# Side-chain replacements in a nanobody against the arabinose operon regulatory protein

The target was the arabinose operon regulatory protein of Klebsiella pneumoniae.

Target sequence: MPTTHGLTPSATILTPHIAQEVKIETLAAMVFISPSRLAHLFKNELGQTVYAWRETQRINRARWLIQSTSLPLNKIALSVGYSDPVYFTRLFRKHNGIPPGEYRKRYAEMKG

Starting nanobody, numbered sequentially along the chain: QVQLVETGGGLVQAGGSLRLSCATSGFTFSNSFPGWYRQAPGKERELVASIIAGVIIIYADSVKGRFTISRDNAKNTISLEMNSLKPDDTAVYYCNILRVGGGIYQNWGQGTQVTVSS

All structures and outcomes described here were computed, and none was tested experimentally.

## CDR3 and the neighbouring loops

For the first variant, G101I+I104T, the predicted effect on binding was favorable. In the binder's CDR3, glycine had only grazed target Q57 and R58, whereas isoleucine packed against both, reached target V80 and formed a backbone hydrogen bond to R58. The smaller T104 kept target V22 and M30 but gave up T26. The added nonpolar surface at 101 may have helped, although the pose shifted and neither replacement was tested alone. This variant became the current lead.

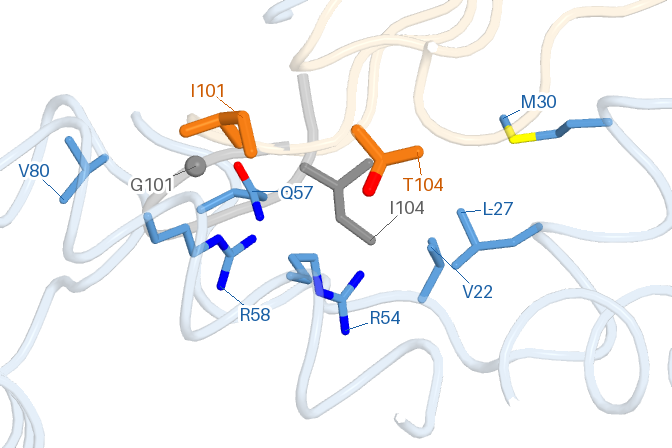
G101I+I104T near target V22, M30, Q57, R58 and V80, with old side chains gray, new ones orange and target residues blue. Each close-up shows one of several predicted models, with close polar atoms joined by dashes; only those that persist from model to model count as bonds in the text.

For V55W+I101L, the predicted outcome was a loss of affinity. In CDR2, tryptophan lay against target E45 and L46, where valine had only brushed L46. Leucine at 101 preserved the backbone hydrogen bond but exchanged target V80 for R61. The extra CDR2 contact thus brought no net benefit in this pairing.

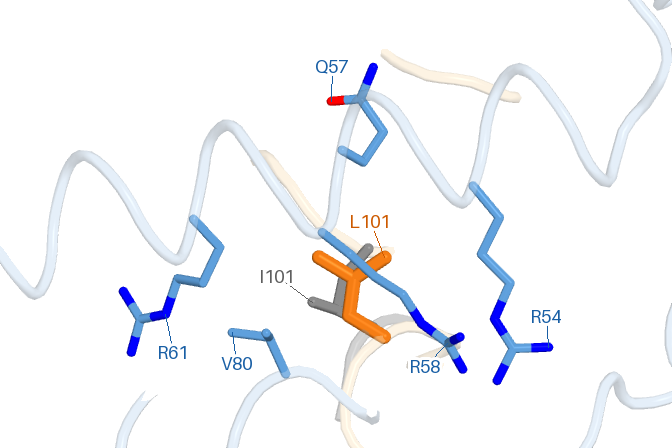
I101L beside target Q57, R58, R61 and V80.

When I101G+T104L was introduced, binding was predicted to weaken. The return to glycine removed the packing against target Q57, R58 and V80, along with the hydrogen bond. In a shifted pose, L104 added target Q20 and T26, which apparently did not compensate.

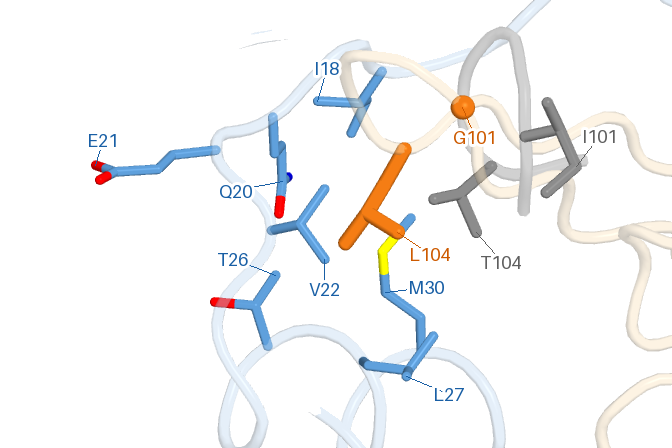
I101G+T104L with target Q20, V22, T26 and M30.

The computed verdict on N31P+V100I was favorable. In CDR1, proline rested on target W53 and Q57, where asparagine had scarcely reached Q57. Isoleucine at 100 kept target W53 and R54 and added L27, while its backbone hydrogen bond moved from target R58 to R54. Binder I101 also gained target W53, suggesting that the pair covered this aromatic side chain more fully. Both replacements were carried forward.

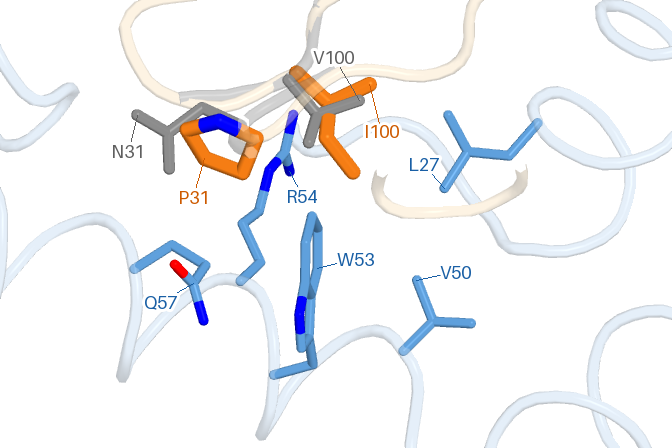
N31P+V100I around target L27, W53, R54 and Q57.

## Contacts around target M30 and W53

For A53Q+Q106I, the prediction was a large loss of affinity. In the current lead, binder A53 sat against target F42 and W53, and binder Q106 hydrogen-bonded to the backbone of target M30. Glutamine may have crowded the first site, and an isoleucine side chain cannot make that bond, but the variant could not be placed reliably enough to confirm either explanation.

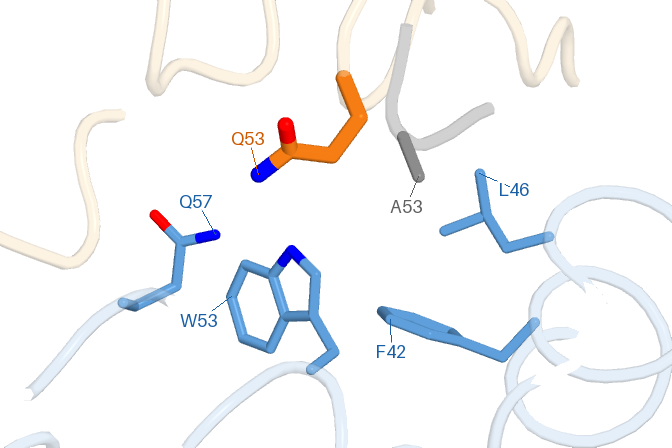
A53Q near target F42, L46 and W53.

With G102L+Q106W in the binder, binding was expected to weaken sharply. Tryptophan lost the hydrogen bond and packing at target M30 and found no stable partner. Position 102 traded glancing contacts with target S79, V80 and G81 for an equally faint one with H17 as the pose moved. Both variants lacking Q106 had fared badly, consistent with a useful role for its amide.

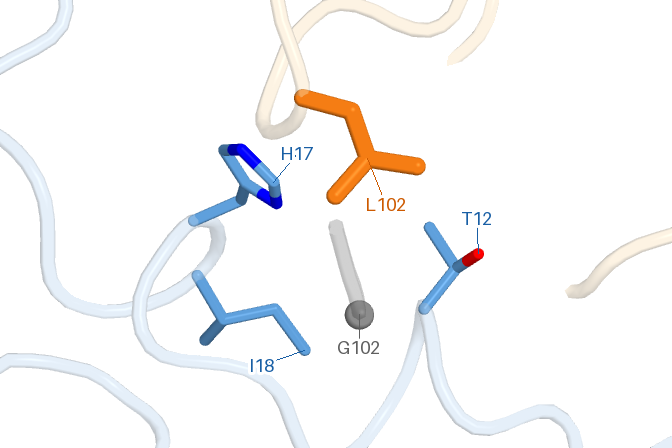
G102L near target T12, H17 and I18, with the old binder superposed on the new pose.

Taken alone, I100F received an unfavorable binding prediction. Phenylalanine retained target L27 and W53 but lost both the packing and the backbone hydrogen bond at R54. The adjacent binder I101 also lost its packing against target W53 and R58, so the ring probably disturbed the seating of the loop.

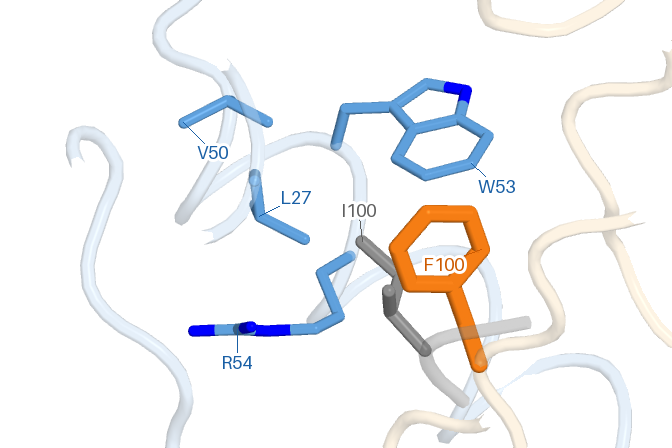
I100F among target L27, V50, W53 and R54.

## CDR2 and CDR3 along the target helices

The modelled outcome of V55L+Y59I was reduced affinity. Leucine, like valine, only skimmed target L46, and position 59 lost a marginal contact with target R37. Binder Y105 gained target P16. These small changes did not clearly explain the loss.

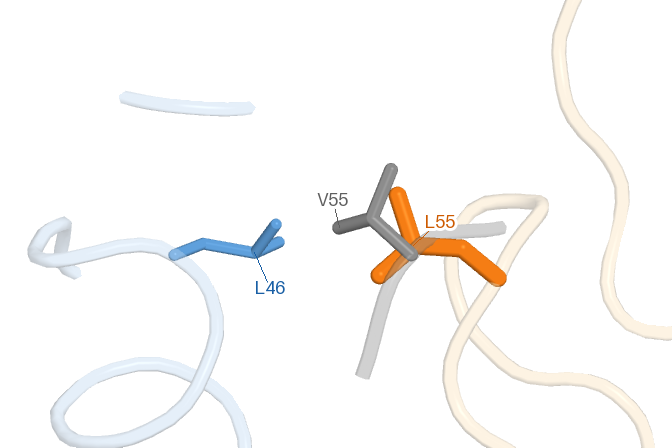
V55L beside target L46.

Introducing I52T+L98F was predicted to weaken binding greatly. Binder I52 had packed against target V31 and F42, and binder L98 against target M30 and V31. No dependable pose emerged for the variant. A smaller, polar threonine and a bulkier phenylalanine could each have spoiled the fit to this hydrophobic surface.

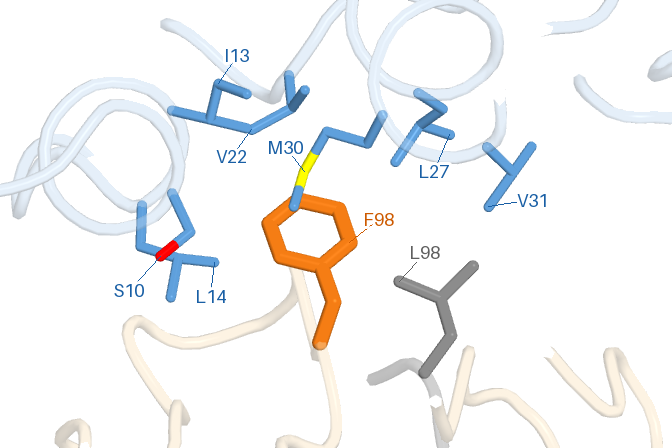
L98F near target V22, L27, M30 and V31.

For I58V+I101L, the computed verdict was unfavorable. Valine, one carbon shorter, made only light contact with target I33 and L41, against which isoleucine had packed. L101 kept its hydrogen bond but exchanged target W53 for R61, and the pose shifted. Even conservative replacements therefore appeared to loosen the nonpolar packing.

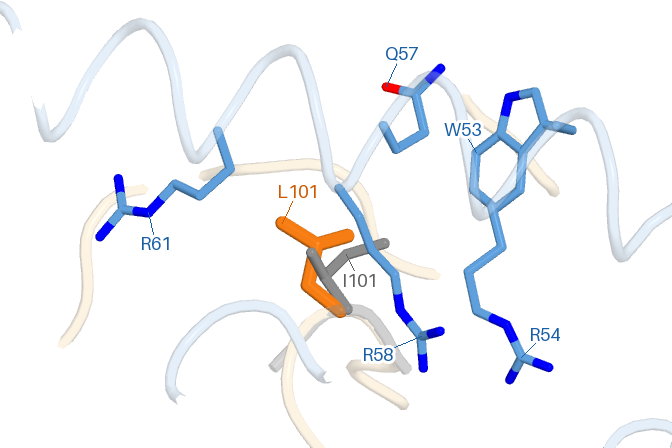
I101L beside target W53, Q57, R58 and R61.

For I100L+T104Y, a large drop in affinity was predicted. Leucine touched the same target residues as isoleucine but lacked the backbone hydrogen bond to R54. Tyrosine kept target V22 and M30 and made its own hydrogen bond to R54, yet the pose moved and binder I101 lost target W53. Side-chain shape may have mattered more than the new bond.

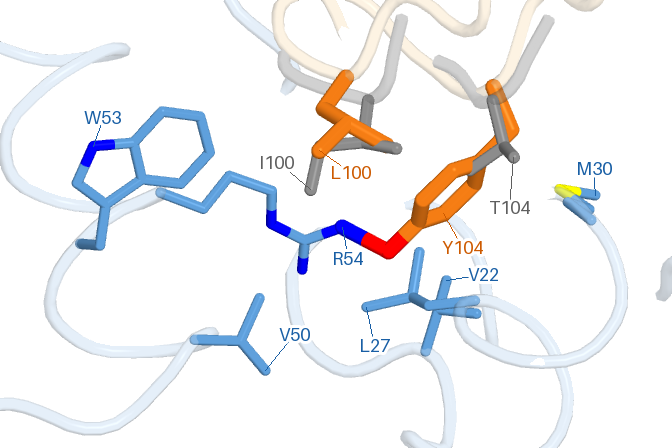
I100L+T104Y with target V22, L27, M30, W53 and R54.

When I101Y was introduced alone, modelled binding weakened. Tyrosine lay against target R58 and R61 in a shifted pose, giving up W53, Q57 and the backbone hydrogen bond. Together with the glycine and leucine variants, this suggested that the site suited the compact, β-branched shape of isoleucine.

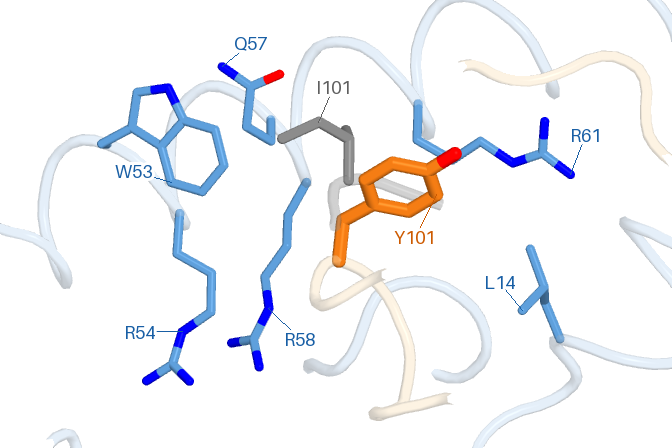
I101Y near target W53, Q57, R58 and R61.

The predicted verdict on A53S+I56A was strongly unfavorable. Serine lost target F42 and only grazed W53, while alanine at 56 kept target L41 but no longer reached E45 or L46. The pose shifted, and although binder V55 settled against target L46, CDR2 had probably surrendered too much nonpolar contact.

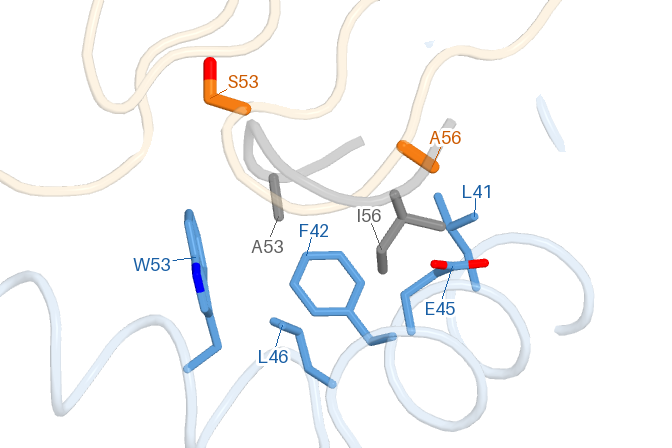
A53S+I56A facing target L41, F42, E45, L46 and W53.

## CDR1 and the surrounding loop contacts

For P34M, the predicted outcome was a gain of affinity. Neither residue made steady contact with the target, so the effect appeared indirect, perhaps because removing proline freed the CDR1 backbone. Binder F29 gained target W64, binder S32 gained target W53, and binder F33 exchanged target W53 for L38. Meanwhile, binder P31 released target W53 and Q57. This variant became the current lead.

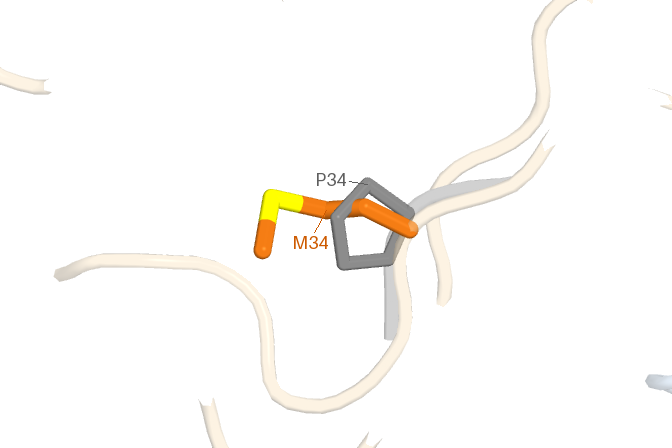
P34M, with no target residue near enough to be drawn.

With I56K+T104F introduced, binding was expected to fall steeply. Lysine formed a salt bridge with target E45 but lost L46, and phenylalanine added target T26 and L27. The pose shifted, separating binder A53 from target F42 and binder L98 from target V31. The new interactions seemingly came at the expense of established hydrophobic ones.

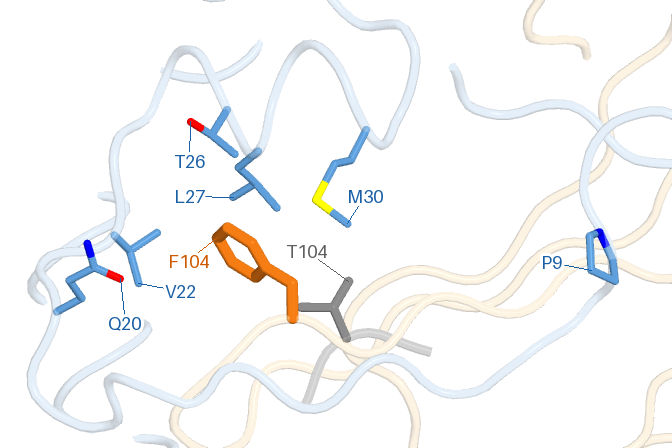
T104F beside target V22, T26, L27 and M30.

For F33M+T104F, the computed verdict was likewise strongly unfavorable. Methionine kept target V31 and gained L27, but lost L38 and F42, which the aromatic ring had covered. F104 again added target T26 and L27, and again the pose moved and binder L98 lost target V31. This recurrence cast suspicion on F104 without isolating its effect.

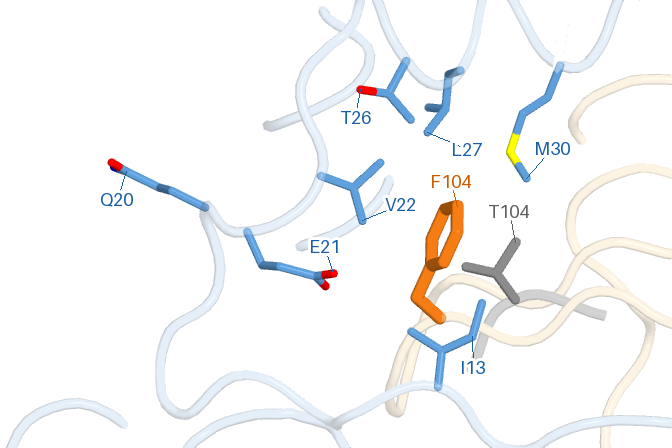
T104F with target Q20, V22, T26, L27 and M30.

The modelled result of Y59F+G103Y was a large loss of affinity. Position 59 had no stable target contact before or after, whereas Y103 reached target A19 from a previously uninvolved position. In the altered pose, binder F33 left target L38 and F42, and the hydrogen bond from binder Y37 moved from the backbone of target V31 to that of M30. The added ring may have pushed the interface out of register.

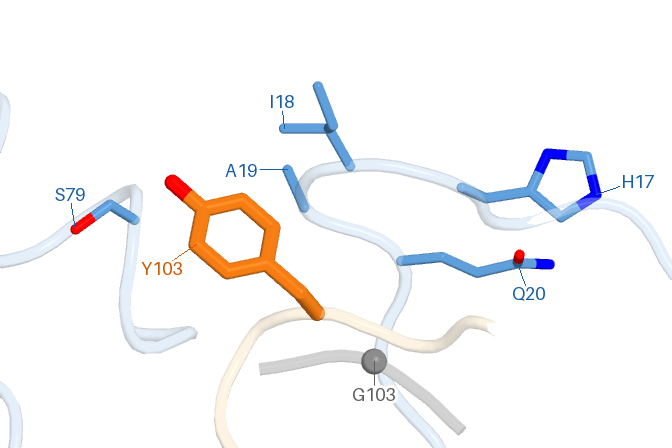
G103Y near target H17, I18, A19 and Q20.

When I56N+I100P was introduced, binding was predicted to weaken severely. Binder I56 had covered target L41, E45 and L46, and binder I100 had covered target L27, W53 and R54. The variant's placement was too uncertain to assign contacts. Asparagine would offer less nonpolar surface, and proline could have distorted CDR3.

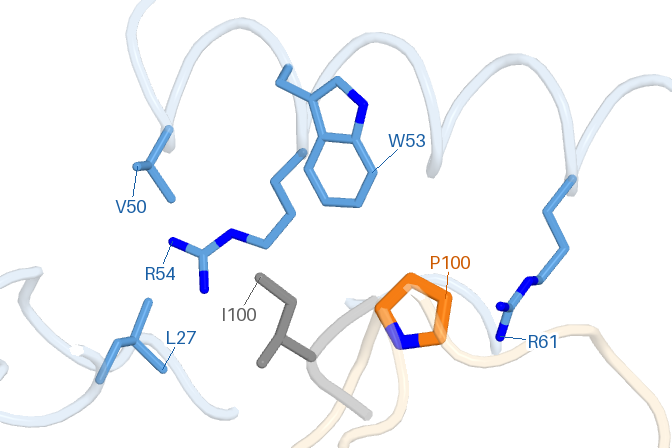
I100P near target L27, W53 and R54, with the variant superposed on the earlier design's pose.

## The interface as a whole

The best design carried N31P+P34M+V100I+G101I+I104T. It was predicted to bind far better than the starting nanobody, and its interface was modelled with confidence.

Final sequence: QVQLVETGGGLVQAGGSLRLSCATSGFTFSPSFMGWYRQAPGKERELVASIIAGVIIIYADSVKGRFTISRDNAKNTISLEMNSLKPDDTAVYYCNILRIIGGTYQNWGQGTQVTVSS

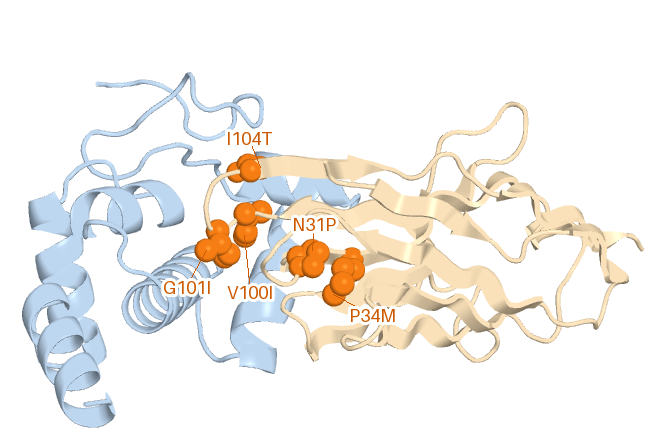
The final complex, with the target pale blue, the binder pale orange and side chains that differ from the start as orange spheres.

The predictions favored a closely fitted, largely hydrophobic binder surface. In CDR3, this meant isoleucines at 100 and 101, together spanning target L27, W53 and the helix through R61, with L98 against target M30 and V31 and a small threonine at 104. In CDR1 and CDR2, aromatic F33, aliphatic I52 and small A53 surrounded target F42, while binder I56 and I58 covered target L41. Binder Y37 and Q106 supplied hydrogen bonds to the target backbone, and framework Y37, R45 and W108 packed around target F32. Methionine was preferred to proline at binder position 34 despite making no steady contact.

Single replacements supported only the preferences at 34, 100 and 101, with the rest inferred from paired changes or the modelled structure. Within that limit, the predictions argued against aromatic rings at binder positions 100, 101, 103 and 104, shorter or more polar residues on the CDR2 contact face, and replacement of Q106. New contacts, even a salt bridge, were generally not favored when the existing hydrophobic packing was displaced.